The target, a NuiA-like nuclease inhibitor protein from Adhaeribacter (possibly a single domain of it): MAEVNAPAVDIFMKNLQERCEGLFYLSESEYPLEPIILEVSDTAAVTNADVLKLAGQPEDAPVEVVDLPYFLRNQTADVPDPDEFIQTMVQRFRDLQAFLLAQLQEVKVYRIGRREIQVYALGKLNQSQLAGFKTTSVET

The starting binder, a nanobody: DVQLQASGGGSVQAGGSLRLSCVASQNTYIFRALGWYRQVPGSQRERVALIFAGVTDYAGSVEGRFTISRDNAKNSIYLQMNNLKPEDSAVYYCRAVDDSDYWGQGTQVTVSS

Modelled complex:
């Protein structure tokens, strides 16, 4: 597990913020990707219940966990005959995915609830912090 | 099988306005990209205005004059074209993209001086 001190955490979060800026997750809605960092007692012991509590979600909310490439499959997939704008947007999602997978350990995407799904893409930044992004996926 | 029907073209004098419409046979919010392209004979199609997952982009030549919008209730996208110039004369095509690429049949815009 990569261990990062406070100045490196600030640099990571600044890079994450820049990479998320202006990006939206496309579902039946378009919600922004919002960078987040969460404090935990021990990232090696985090459970779905811990994530629900940190996210302010009900204890009994349904949780589905998927990997990041699967979650972003529609944002990172090739586009037929792309113009420069489309290709730039696809590349931004690819770069964000690669950044998270390279900088974080055990990245998981927690999909919480039904219909208006609260999404937390989180990986281990160090022993006490999870980082990544949150968004909303509308699926009716 | 998605079908796109473009309309609203016509002839106008320079400085005039037109509004193009594109109606999709399915909900438009599921497409990764939606927008308008145009083509002058002998040239490649060029991007005019595009929505990619809520982010809009305009060609520099039309920025400030054209506005793309979407009405999900009508499965439609629109292109409001103001202060039209002869250089805007072209066939305008709407496009929708998911895993496949869908194009409307085009609508002619002719701007005379």

Residues are numbered sequentially along each chain, not by an antibody scheme. All structures and outcomes here came from computation, and none was measured in an experiment.

The site combined a hydrophobic helical face (F85, I86, M89, V90), neighbouring strand residues (F24, L26, E30) and a largely polar stretch from N74 to D83. The binder's CDR2 residues L50, F52, V55 and D57 covered the helical face. Its R32 and R95 hydrogen-bonded to the backbone of the polar stretch, while its framework residues Y37 and R47 engaged target D83, and R70 paired with target E30. Each trial altered the template, the best design up to that point, beginning with this one.

Trial 1, D98T, left the ranking essentially unchanged. Aspartate and threonine at this CDR3 position both only grazed target P80, so the charge seemed to matter little. The template kept D98.

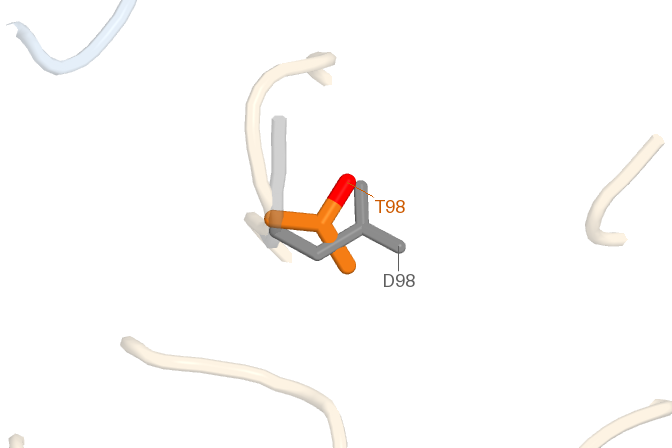
D98T, with no target residue near enough to draw; close-ups show the old side chain in gray, the new one in orange and target residues in blue. Each close-up shows one of several predicted models, with close polar atoms joined by dashes; the text follows the consensus of the predictions, so the two can differ.

Trial 2, L50F/G54I, ranked far lower and was dropped. Binder L50 had rested against target F85 and I86, and the backbone of G54 had hydrogen-bonded to target E30. The variant could not be placed reliably on the target. Either larger side chain may have crowded CDR2.

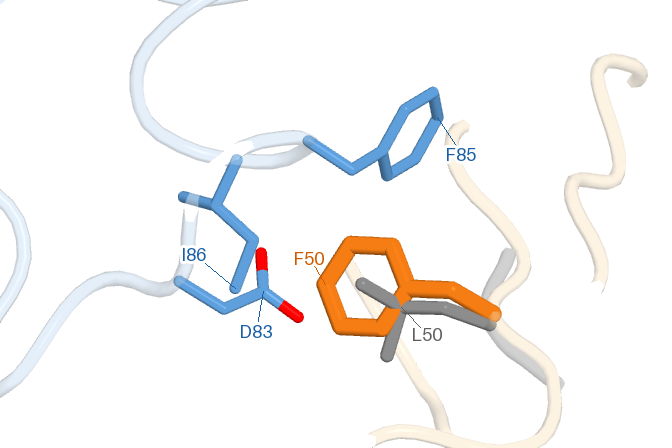
L50F overlaid on the earlier design's pose, beside target D83, F85 and I86.

In trial 3, Y29H/D57S was predicted to strengthen binding and became the template. Binder Y29, in CDR1, had leaned on target E28; histidine made no consistent contact, but neighbouring I30 now met target L26 and E28. S57 still touched target F85, while binder A33 eased away from target I86. Shedding a negative charge near an acidic target may have helped, though neither change was tested alone.

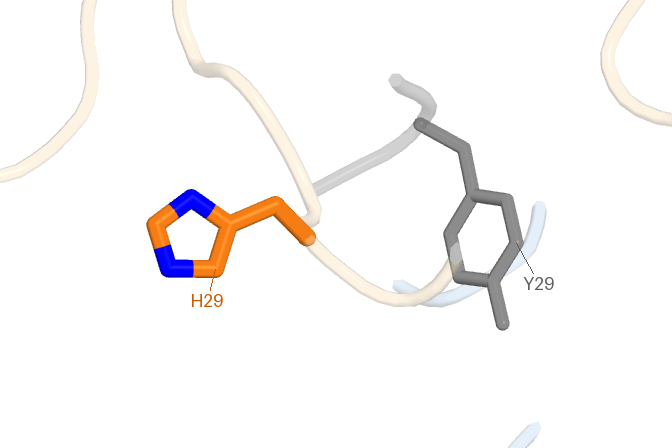
Y29H, with the old binder overlaid on the new pose and no target residue near enough to draw.

Trial 4, I30G/L50Y/V97Y, ranked far lower, with no dependable binding geometry, and was discarded. Glycine removed the side chain that had met target L26, S27 and E28. Tyrosines replaced the smaller residues lying against target F85 and I86 (L50) and P80 (V97). Both lost packing and excess bulk were plausible causes.

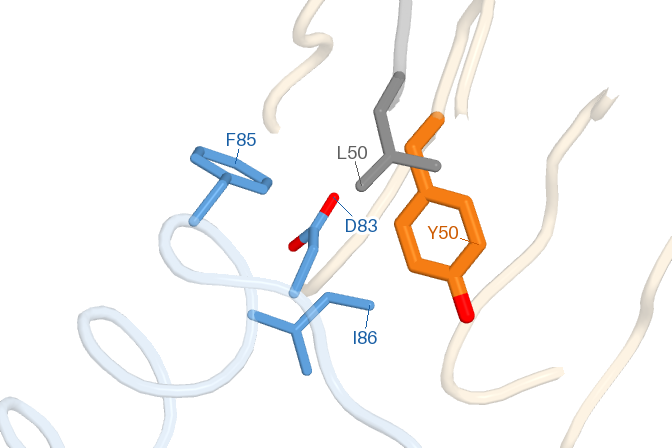
L50Y beside target D83, F85 and I86.

Trial 5, A53P, was predicted to weaken binding greatly and was not kept. Alanine in CDR2 had only brushed target F24, L26 and E30, whereas proline pressed against L26 and E30. Binder R32 gained packing with target N74, but V55 lost target F24. Proline restricts the backbone and lacks an amide hydrogen, so it may have distorted the loop.

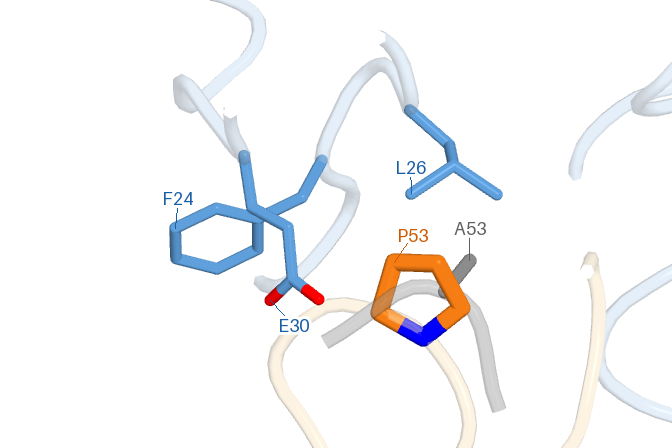
A53P beside target F24, L26 and E30.

With S57W/R95Q/D99K, trial 6 ranked far lower and gave no trustworthy complex, so the template stood. Binder S57 had touched target F85, R95 had hydrogen-bonded to the backbone of target P80 and D81, and D99 had only skimmed P80. Glutamine lacks arginine's reach and charge, and tryptophan needs much more room than serine, but the effects could not be separated.

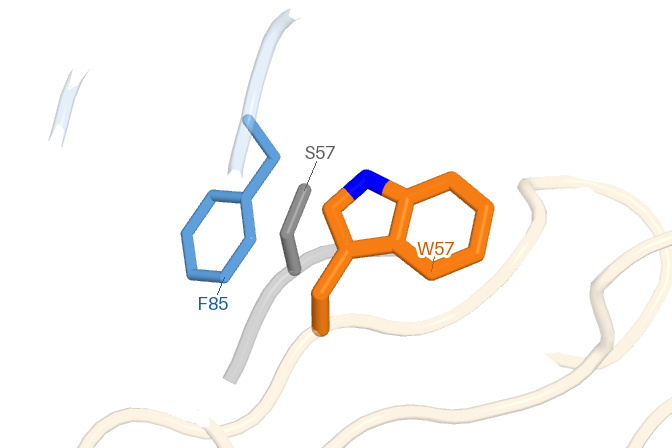
S57W beside target F85.

Trial 7, A53N/S57D/D98S, was predicted to diminish binding sharply and was set aside. Binder N53 settled against target L26, D57 still met target F85, and S98 lost the faint contact with target P80. These small differences did not explain the drop, although restoring a charge beside an aromatic ring may have contributed.

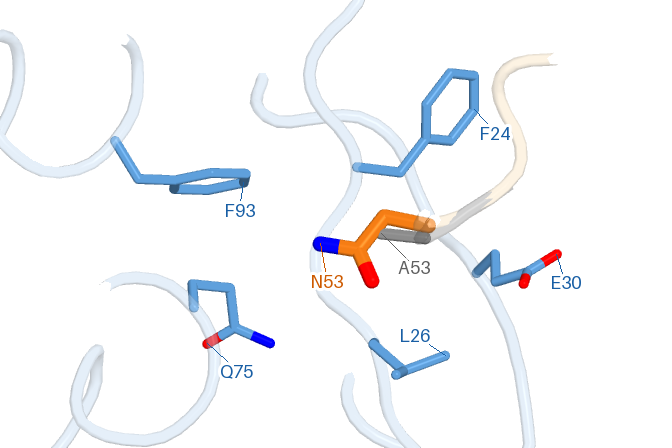
A53N among target F24, L26, E30, Q75 and F93.

Trial 8, G54T/R95P, ranked lower and was not adopted. Binder T54 stayed marginal, near target E30, while proline could not reproduce the hydrogen bonds from R95 to the backbone of target P80 and D81. The pose shifted: binder F31 took up target L26, S27 and E28, as I30 lost L26 and E28 and R32 lost L26. Releasing the CDR3 anchor may have allowed that movement.

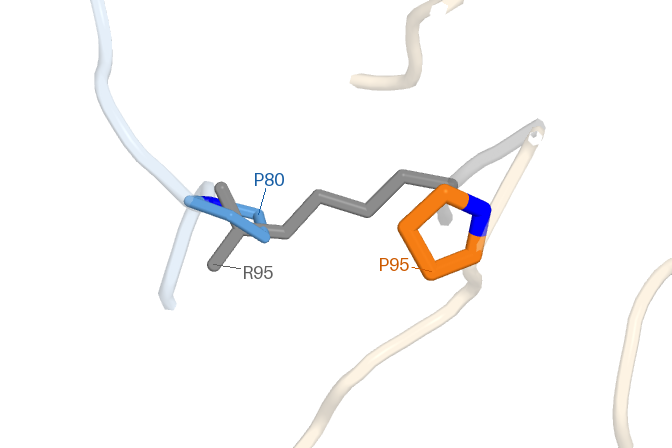
R95P near target P80, with the old binder overlaid on the new pose.

In trial 9, A53E/S57N/D98S was predicted to boost binding and became the template. Binder E53 lay along target L26 and hydrogen-bonded to target Q75, which alanine could not do. N57 kept target F85, S98 made no lasting contact, and binder I30 lost target L26 and E28. Since trial 7 also carried D98S, the difference between them lay at positions 53 and 57, perhaps in glutamate's reach, asparagine's neutrality or both.

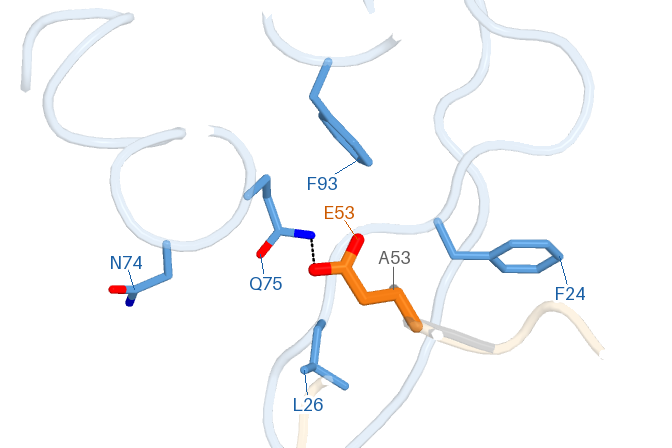
A53E among target F24, L26, N74, Q75 and F93.

Trial 10, E53N/N57D/D101S, ranked far lower, leaving the template in place. The shorter N53 gave up the hydrogen bond to target Q75 and the packing with L26, while D57 stayed on target F85. In CDR3, S101 removed a negative charge near target D81 but loosened contact with P80, and binder R47 lost its packing against target D83. As in trial 7, N53 and D57 together accompanied a large drop.

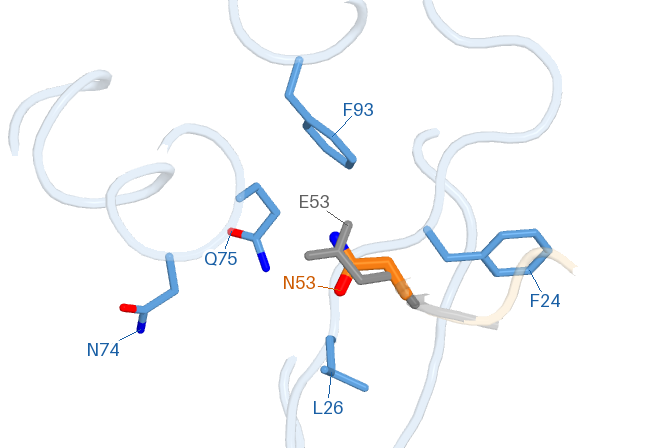
E53N among target F24, L26, N74, Q75 and F93.

Trial 11, V97I, made no appreciable difference to the ranking. The extra carbon let this CDR3 residue reach target V79 as well as P80, so there appeared to be room for it but little reward. V97 stayed.

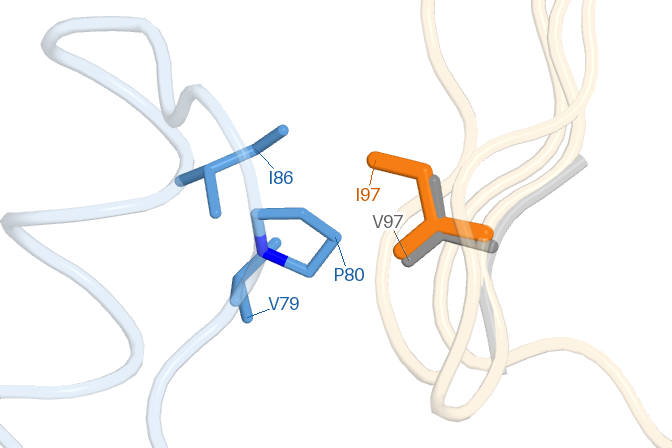
V97I beside target V79, P80 and I86.

In trial 12, D101L was predicted to weaken binding and was rejected. Leucine lay against target P80 and D81 and removed the like-charge pairing with D81, which binder R95 now engaged in a salt bridge. However, binder Y37 lost its hydrogen bond to target D83. Relieving an apparent repulsion may thus have cost more elsewhere than it returned.

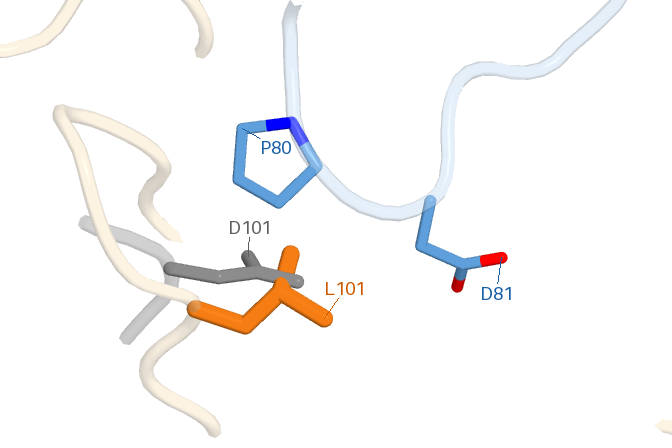
D101L beside target P80 and D81.

Trial 13, L50V, ranked level with the template, which kept L50. Valine preserved the contacts with target F85 and I86, although binder E53 lost its hydrogen bond to target Q75. A smaller aliphatic side chain was therefore tolerated where aromatic ones had appeared only in much poorer variants.

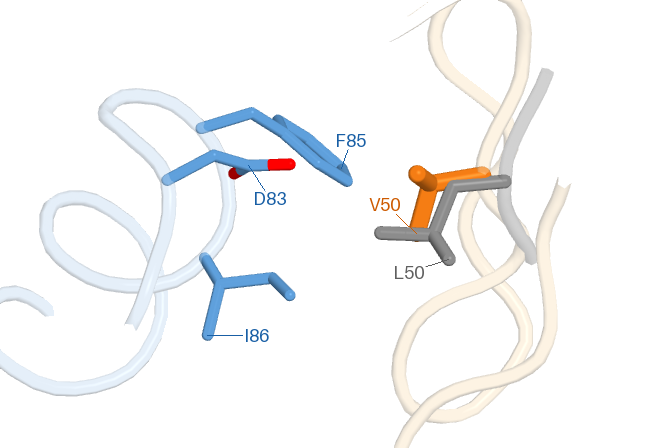
L50V beside target D83, F85 and I86.

Trial 14, R32E/F52D, ranked far lower and was abandoned, with no credible placement on the target. Binder R32 had lain against target L26 and hydrogen-bonded to the backbone of N74, Q75 and A77; glutamate cannot donate such bonds. F52 had covered target V79, F85, I86, M89 and V90, a greasy surface ill suited to aspartate. Either loss might have been enough.

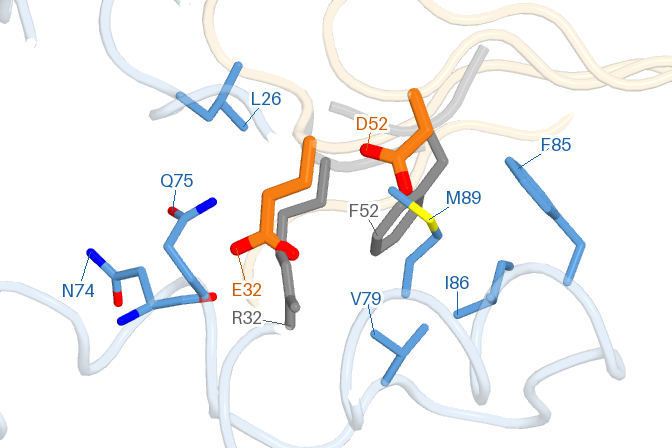
R32E/F52D overlaid on the earlier design's pose, with target L26, N74, Q75, V79, F85, I86 and M89.

Trial 15, A33G, was predicted to strengthen binding greatly and became the template. Alanine in CDR1 had only grazed target I86, and glycine made no regular contact. Binder E53 gained packing against target Q75, while F52 lost target V90. The contacts alone did not account for so large a gain; removing the methyl group may have given neighbouring residues room or backbone freedom to settle.

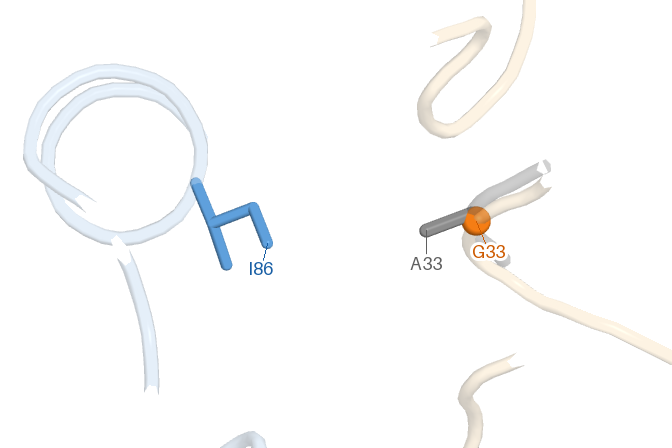
A33G near target I86.

Trial 16, H29Y/E53P/D101S, ranked far lower and was not carried forward. Binder H29 had by now come to touch target E28, and tyrosine added S27. P53 traded target Q75 for F24, L26 and E30, and S101 loosened its hold on target P80. Binder G54 gained a backbone hydrogen bond to target E30, but R32, F52 and V55 lost target L26, V79 and F24, respectively. The loss of F24 echoed trial 5, again suggesting that proline disturbed CDR2.

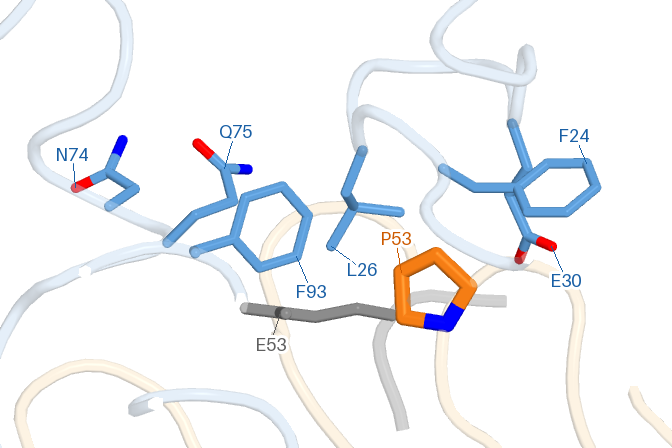
E53P among target F24, L26, E30, N74, Q75 and F93.

In trial 17, E53A was predicted to diminish binding, and the template kept E53. Alanine lost both the hydrogen bond and the packing with target Q75 and merely brushed target F24 and F93, although binder F52 regained target V90. This isolated a benefit of glutamate, probably from its overall fit, since the hydrogen bond had vanished in trial 13 without evident cost.

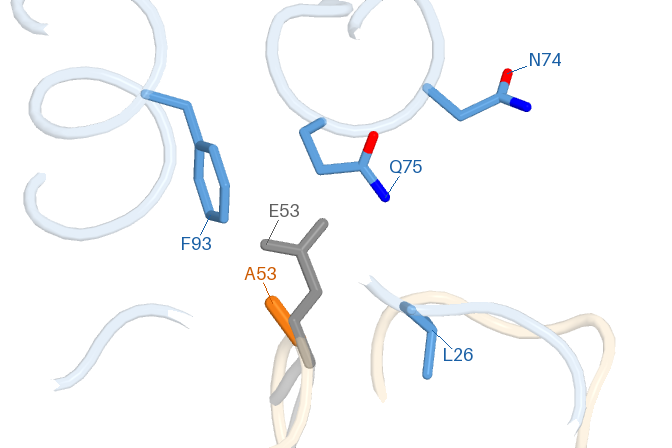
E53A among target L26, N74, Q75 and F93.

The best design came from trial 15. It carried Y29H/A33G/A53E/D57N/D98S and ranked far higher than the start, with a confidently predicted interface.

Its sequence: DVQLQASGGGSVQAGGSLRLSCVASQNTHIFRGLGWYRQVPGSQRERVALIFEGVTNYAGSVEGRFTISRDNAKNSIYLQMNNLKPEDSAVYYCRAVSDSDYWGQGTQVTVSS

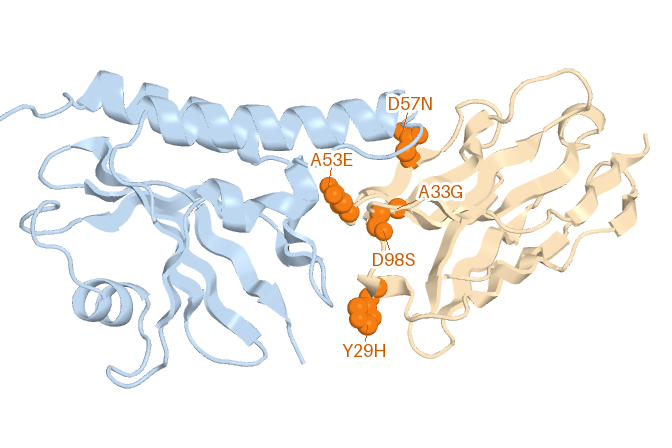
The final complex, with the target in pale blue, the binder in pale orange and side chains that differ from the start as orange spheres.

For this target, the predictions favored a hydrophobic core with polar anchors around it. Binder F52, V55 and a modest aliphatic residue at 50 covered the surface centred on target F85, I86 and M89, while valine or isoleucine at 97 met target V79 and P80. Binder R32 and R95 donated hydrogen bonds to the target backbone, Y37 and R47 held target D83, and R70 paired with target E30, although those framework residues were never varied. Single changes supported glycine at binder position 33, glutamate at 53 reaching target Q75, and aspartate over leucine at 101 despite the nearby target D81. A small neutral polar residue at 57 looked preferable, but only in combinations.

The predictions clearly disfavored proline at binder position 53. On the less certain evidence of combined changes, they also argued against aromatic residues at 50, charge at 52, replacing G54, R32 or R95, and pairing N53 with D57.